Mutating an antibody Fv against arsenate reductase

The target is arsenate reductase from Gammaproteobacteria: MALTICGIKACDSMKKAFARLDAAGTAYDFQDFKKAPPSPEQVRAWLAVVGDELVNRRGTTWRQLDAGAQAAAATPDGLVALIVDKPSLIKRPLLSDGRRVTVGLDSPLLP

The starting antibody Fv is: VH: QVQLVQSGAEVKKPGASVKVSCKASGYAFIYFFIHWVRQAPGQGLEWMGYIFILNGDTKYNEKFKGKATMTSDTSASTAYMELSSLRSDDTAVYYCARMNMTSGSLDYWGQGTTVTVSS VL: DIVMTQSPSTLSASVGDRVTITCKASQSIRKFLAWYQQKPGKAPKLLISDASKLQSGVPSRFSGSGSGTEFTLTISSLQPDDFATYFCQQDYTDSDTFGQGTKLEIK

Predicted complex (target, then binder):
């Protein structure tokens, strides 16, 4: 199964993930959110399967949102729109092998 | 609350067909795989295959290719498995189960559908 | 196809015992292994995913370990509710496979 890693290239967790994949010789594709932002359909799918763990509510991007933006995210459609606009809200790395979707470095998809 | 409710028990003659339904509720049905698992009387669990509801992609255990056909109706939040050309050794309990898309494990199971094939 | 072999096939034990069930894969499945419990007439219940991750609502006396080809399910202090059949399952390949099962009986 083909592995895709998604996120922002410069992030420490992404660098750690790349290092582990490269050291193990694991082939992967990379979706760089700065070059190929997630589509609304990708975000909907990820939210449905990962749930609340998808979103980094402890990070700077979330904390810098005004109260209106945070309140709009209380609905499913509002949350999708927010994440599409600000993909740095997605916990990194996001990994998929076509069957599974995980977030973070504690992933069975990482060697 | 995630729930999978299967259709009722079936008694069939050899050569007939049966279609088992698996109605899902409590989650976003289209974004998940549904697996089908067989258990013959007194036997272990046997993986039959899956369907990815989003795009209809299927994978069958080679043993069941040509025997089983897995489909879905997204508007009804229901997965189906049809067994054709039934034989007495198709007598079993058939389960549907949802795949957890993070772990790949089968985290929610239907109650099972008993299919009995007898002359 | 990856063959999953469980041992023992049947295990007799007493309440309070520490019980270990082994599952071996014919090739490396990394950590892509789940454990299920099944009681007669009931659907299987997921206990452990990814070799060691305890499912929500499962008692902490259950634990899993292993990677590669050899995996164990441990019940640290057996309770009356734990007498059941246990199955491992690999999901490393696109063609899932179950072990043959281990029946845990009261001694």
């Amino acid at each position: 199964m083909a592995l895709t890693i998604c996120g922002i290239k410069a992030c420490d967790s992404m660098k750690k993930a790349f290092a582990r994949l490269d050291a193990a010789g694991t082939a992967y594709d990379f979706q760089d959110f700065k070059k190929a932002p997630p589509s609304p359909e990708q975000v909907r799918a990820w939210l449905a399967v990962v749930g609340d763990e998808l979103v980094n509510r402890r990070g700077t991007t979330w904390r810098q949102l005004d109260a209106g933006a945070q309140a709009a995210a209380a609905t499913p459609d509002g949350l999708v729109a927010l994440i599409v606009d600000k993909p740095s809200l997605i916990k990194r790395p996001l990994l998929s092998d076509g069957r599974r979707v995980t977030v973070g470095l504690d992933s069975p998809l990482l060697p | 609350q995630v729930q999978l409710v299967q259709s009722g028990a079936e008694v069939k003659k050899p050569g007939a067909s049966v279609k088992v339904s698996c109605k899902a509720s409590g989650y976003a049905f289209i974004y998940f795989f549904i697996h089908w698992v067989r258990q013959a009387p007194g036997q272990g669990l046997e993986w039959m295959g899956y369907i990815f509801i989003l795009n209809g992609d299927t994978k069958y255990n080679e043993k069941f290719k040509g025997k089983a056909t897995m489909t879905s109706d997204t508007s009804a939040s229901t997965a189906y498995m049809e067994l054709s050309s039934l034989r007495s050794d198709d007598t079993a309990v058939y389960y549907c189960a949802r795949m957890n898309m993070t772990s790949g494990s089968l985290d929610y199971w239907g109650q099972g559908t008993t299919v009995t094939v007898s002359s | 196809d990856i063959v999953m072999t469980q041992s023992p096939s049947t295990l007799s034990a007493s309440v309070g015992d520490r019980v270990t069930i082994t599952c071996k894969a014919s090739q490396s499945i990394r950590k892509f292994l789940a454990w299920y419990q099944q009681k007669p007439g009931k659907a299987p219940k997921l206990l452990i995913s990814d070799a060691s991750k305890l499912q929500s609502g499962v008692p902490s006396r259950f634990s899993g370990s292993g990677s590669g080809t050899e995996f164990t399910l441990t019940i640290s202090s057996l309770q009356p509710d734990d007498f059941a059949t246990y199955f491992c399952q690999q999901d490393y390949t696109d063609s899932d496979t179950f072990g043959q099962g281990t029946k845990l009986e009261i001694k």

The target site spans helical residues between Glu41 and Val50, a loop and strand from Gly98 to Thr102, and the tail around Pro108. Antibody residues are marked VH or VL and numbered sequentially along each chain. All structures and binding changes here are computed rather than measured.

Is it true that VH M101D with VL D50W binds more poorly than the starting design?

Result: Yes, predicted binding is weaker. CDR-H3 gains an acid and CDR-L2 trades one for a large ring. Neither design can be placed reliably on the target, so contacts offer no explanation.

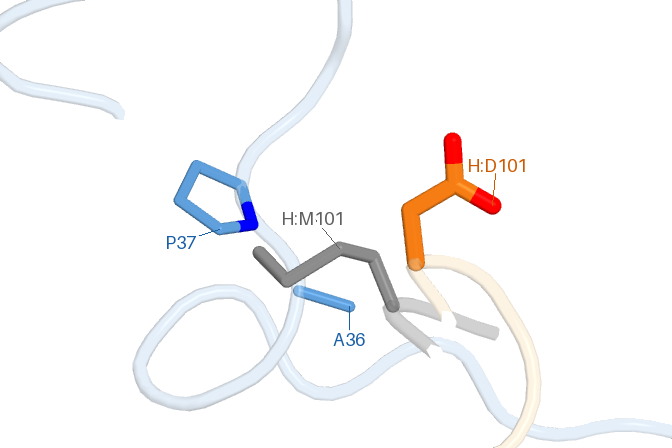
VH M101D near target Ala36 and Pro37, designs superimposed, with the old side chain gray, the new orange and target residues blue. Dashes in these pictures mark polar contacts in a single prediction; the text goes by what most predictions agree on, which may be fewer bonds.

Is VH Y31R with VL Y92F bad news for binding?

Result: Yes, the prediction worsens. CDR-H1 gains a positive charge and CDR-L3 loses a hydroxyl, but there is still no dependable pose to interpret. The starting design stays.

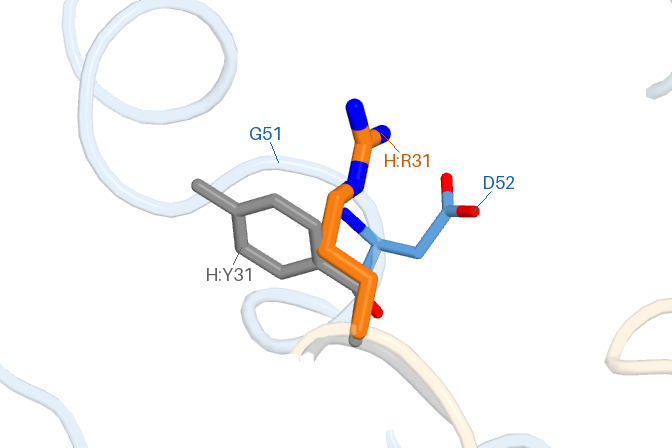
VH Y31R near target Gly51 and Asp52, designs superimposed.

Does VH L54A with VL D91N favour or disfavour binding?

Result: It strongly favours predicted binding, and both mutations carry forward. A clear pose emerges, with VL Asn91 hydrogen-bonding through its backbone to target Arg99 and Arg100, and through its side chain to Arg100. VH Ala54, in CDR-H2, makes no lasting contact. The neutral amide may suit CDR-L3, or trimming leucine may remove an obstruction; their effects cannot be separated.

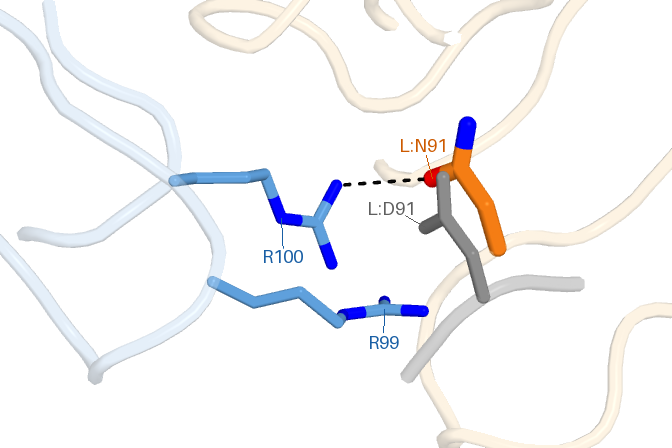
VL D91N with target Arg99 and Arg100.

Is a colleague right that VH M101W with VH T102V binds more poorly than the best design so far?

Result: Yes, far more poorly in the model, and the pose becomes uncertain. In CDR-H3, Met101 rests against target Val49 and pairs backbones with target Val101. VH Thr102 hydrogen-bonds to that same backbone and touches target Thr102. Tryptophan may be too bulky for so close an approach.

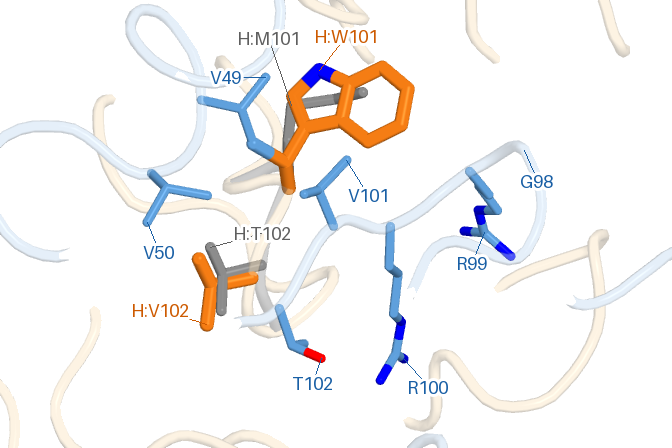
VH M101W and T102V with target Val49, Val50 and Gly98 to Thr102.

Would VL N91D with VL Y92G be bad news for binding?

Result: Yes, computed binding falls. VL Asp91 forms a salt bridge with target Arg100 but lacks asparagine's backbone bond to target Arg99, and VL Asp94 loses its bridge to Arg99. VL Tyr92 only grazes these arginines, so glycine may act mainly by loosening the loop.

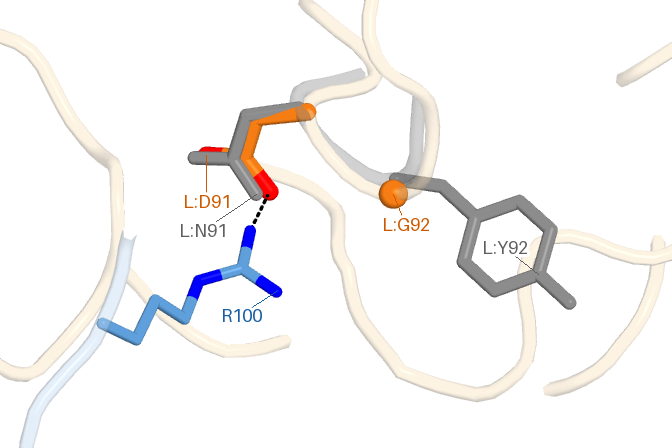
VL N91D and Y92G with target Arg100.

Does VH T102L with VH S103L help or hinder binding?

Result: It does neither appreciably in the prediction, and is not kept. VH Leu102 still touches target Thr102, but exchanges threonine's bond to target Val101 for a backbone bond to target Arg100. VH Leu103 retains serine's backbone bond to Arg100. Elsewhere, VH Tyr31 gains a hydrogen bond to target Glu41 and VH Met101 meets target Arg99, without net benefit.

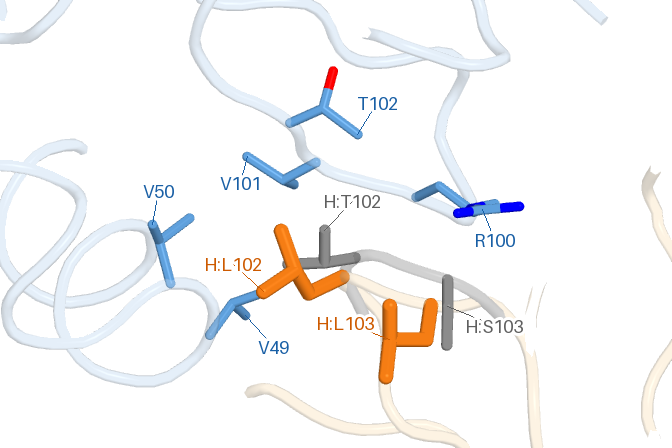
VH T102L and S103L with target Val49, Val50 and Arg100 to Thr102.

Is it true that the VH M101G mutant binds more poorly than the best design so far?

Result: No, it is predicted to bind more strongly, and carries forward. Glycine gives up methionine's contact with target Val49 but preserves the backbone pairing with target Val101. VH Thr102 now lies against Val49, suggesting that removing a side chain lets the loop settle closer.

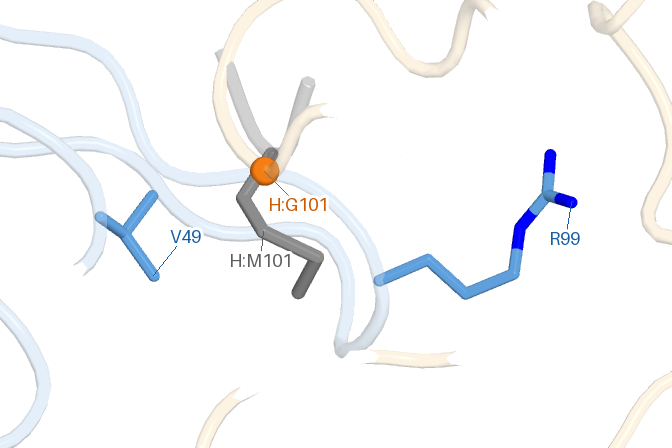
VH M101G with target Val49 and Arg99.

Is VH Y31M with VH M99I bad news for binding?

Result: Yes, modelled binding drops sharply, leaving no reliable pose. VH Tyr31 lies along target Glu41, Arg44, Ala45 and Ala48 and hydrogen-bonds to Glu41; methionine has neither its ring nor its hydroxyl. VH Met99 leans on target Arg99, where branched isoleucine may fit poorly. Either loss could matter.

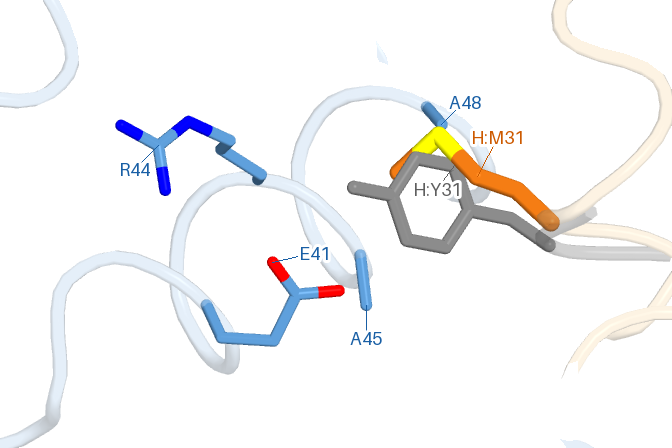
VH Y31M with target Glu41, Arg44, Ala45 and Ala48, designs superimposed.

Does VH F33D with VL Y92I favour or disfavour binding?

Result: It heavily disfavours predicted binding, and placement becomes uncertain. VH Phe33 presses against target Arg99, whereas VL Tyr92 only brushes target Met1 and Arg99. Losing the phenyl ring is the likelier cause, even though its replacement complements arginine's charge.

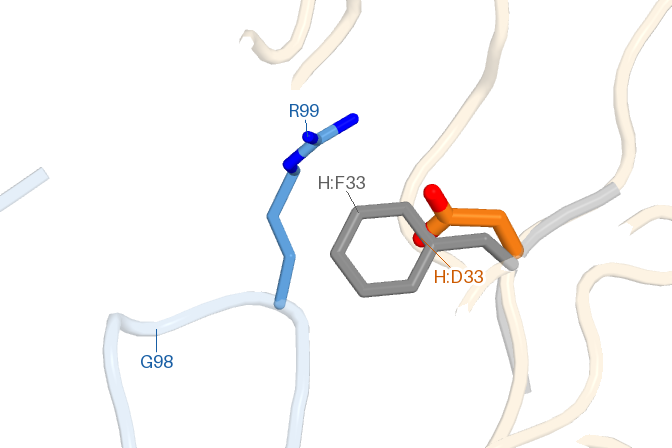
VH F33D with target Gly98 and Arg99, designs superimposed.

Is a colleague right to expect poorer binding from VH Y50D with VL N91Y?

Result: Yes, the prediction is much poorer, with no clear pose. Both original residues engage target Arg99, VH Tyr50 by packing from CDR-H2 and VL Asn91 through its backbone. Removing one ring and adding another may disrupt the space around that arginine.

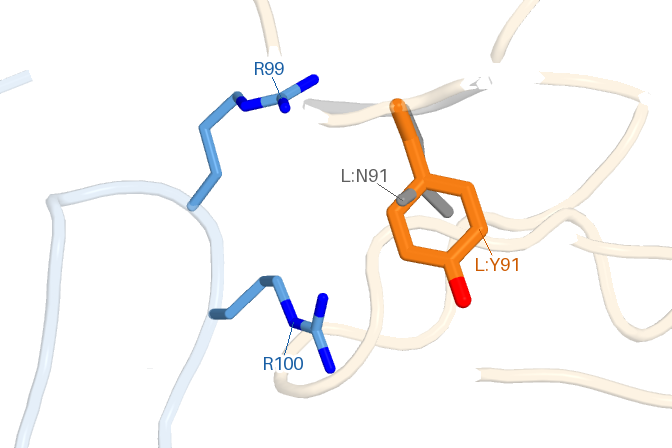
VL N91Y with target Arg99 and Arg100, designs superimposed.

Would VH G101M with VL K31Q be bad news for binding?

Result: Yes, computed binding is far weaker. VH Met101 reclaims target Val49, while VH Thr102 regains its bond to target Val101 but loses its packing against Val49 and Val50. In CDR-L1, Gln31 touches target Pro108, where lysine has no steady partner. Given the earlier gain from glycine alone, methionine is the likelier culprit.

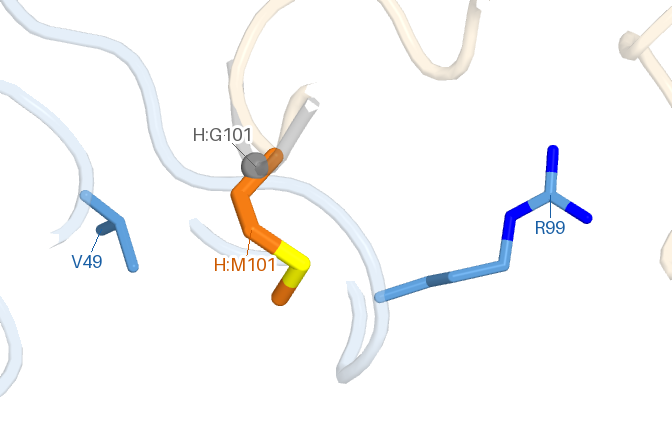
VH G101M with target Val49 and Arg99.

Does VH G101W with VH G104D help or hinder binding?

Result: It greatly hinders modelled binding, and no dependable pose remains. VH Gly101 pairs with the backbone of target Val101, and VH Gly104 skims target Arg100. Side chains here may crowd the interface or restrict the shape of CDR-H3.

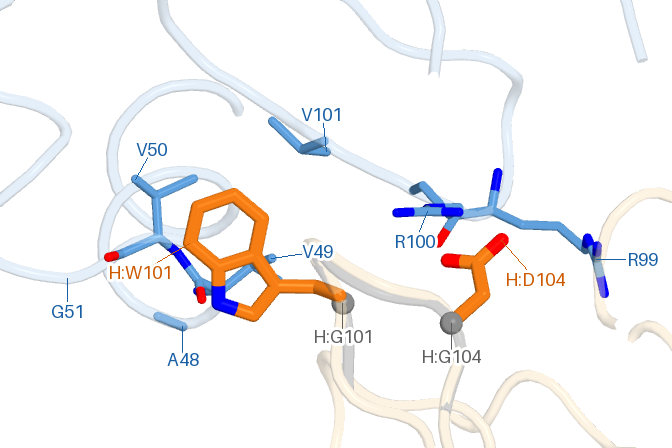
VH G101W and G104D with target Ala48 to Gly51 and Arg99 to Val101, designs superimposed.

Is it true that VH T102V with VL K31Q binds more poorly than the best design so far?

Result: No, predicted binding strengthens, and both mutations carry forward. VH Val102 keeps threonine's contacts with target Val49 and Val50, drops that with target Val101, and adds a backbone bond to target Arg100. Replacing a hydroxyl with a methyl plausibly suits this nonpolar patch. VL Gln31 again adds contact with target Pro108, so either mutation could contribute.

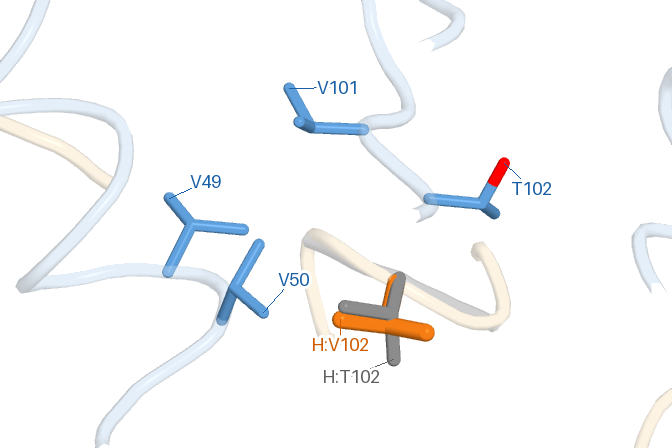
VH T102V with target Val49, Val50, Val101 and Thr102.

Is VH I34M with VL Q31K bad news for binding?

Result: No, the prediction is comparable, and the mutant is not kept. Neither residue at VH 34 steadily touches the target, and VL Lys31 forfeits the contact with target Pro108. Unless methionine masks a loss, this suggests VH Val102 supplies most of the preceding gain.

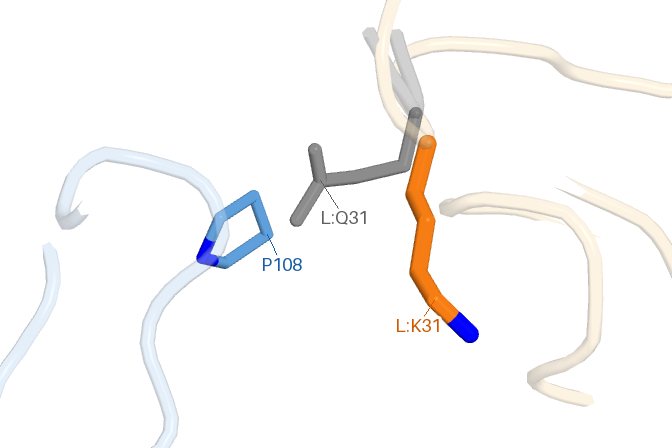
VL Q31K with target Pro108.

Does VH F32Y with VH F33Y favour or disfavour binding?

Result: It strongly disfavours computed binding. VH Tyr32 still touches target Ala48 and gains a hydrogen bond to its backbone, but loses phenylalanine's contact with target Val49. VH Tyr33 stays against target Arg99. Burying hydroxyls may be costly, though these modest contact changes do not fully explain the drop.

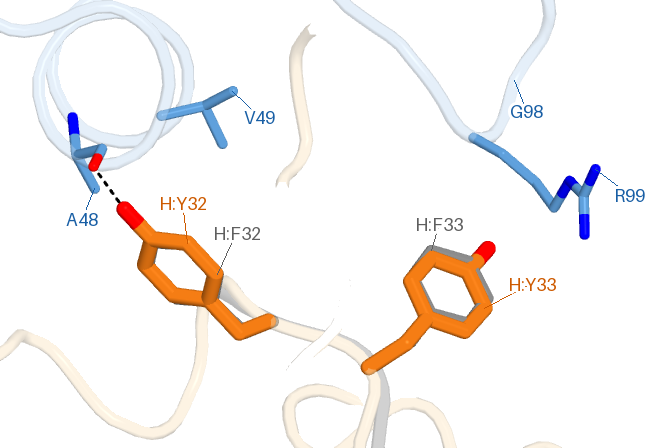
VH F32Y and F33Y with target Ala48, Val49, Gly98 and Arg99.

The best design overall carries VH L54A, M101G and T102V with VL K31Q and D91N, and is predicted to bind far better than the start: VH: QVQLVQSGAEVKKPGASVKVSCKASGYAFIYFFIHWVRQAPGQGLEWMGYIFIANGDTKYNEKFKGKATMTSDTSASTAYMELSSLRSDDTAVYYCARMNGVSGSLDYWGQGTTVTVSS VL: DIVMTQSPSTLSASVGDRVTITCKASQSIRQFLAWYQQKPGKAPKLLISDASKLQSGVPSRFSGSGSGTEFTLTISSLQPDDFATYFCQQNYTDSDTFGQGTKLEIK

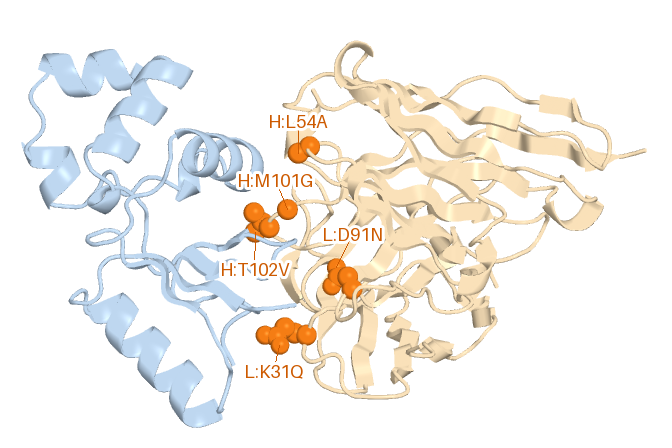
The final complex, target pale blue and binder pale orange, with side chains that differ from the start as orange spheres.

The predictions favour a binder that lays its CDR-H3 backbone against target Arg100 and Val101, with glycine at VH 101 and a compact nonpolar valine at VH 102 covering target Val49 and Val50. Along the target helix they favour VH Tyr31, for its ring and hydroxyl, and nonpolar VH Phe32.

Both target arginines receive packing and an opposite charge: Arg99 from VH Phe33, VH Met99 and VL Asp94, and Arg100 from VL Phe32 and VL Asp50. VL Arg30 hydrogen-bonds to the backbone of the target's tail, and neutral asparagine appears preferable at VL 91.

With the caution that most mutations come in pairs, the predictions argue against bulk at VH 101, removing rings or adding hydroxyls in CDR-H1, and gaining a hydrogen bond or salt bridge at the expense of contacts with target Val49 or Arg99.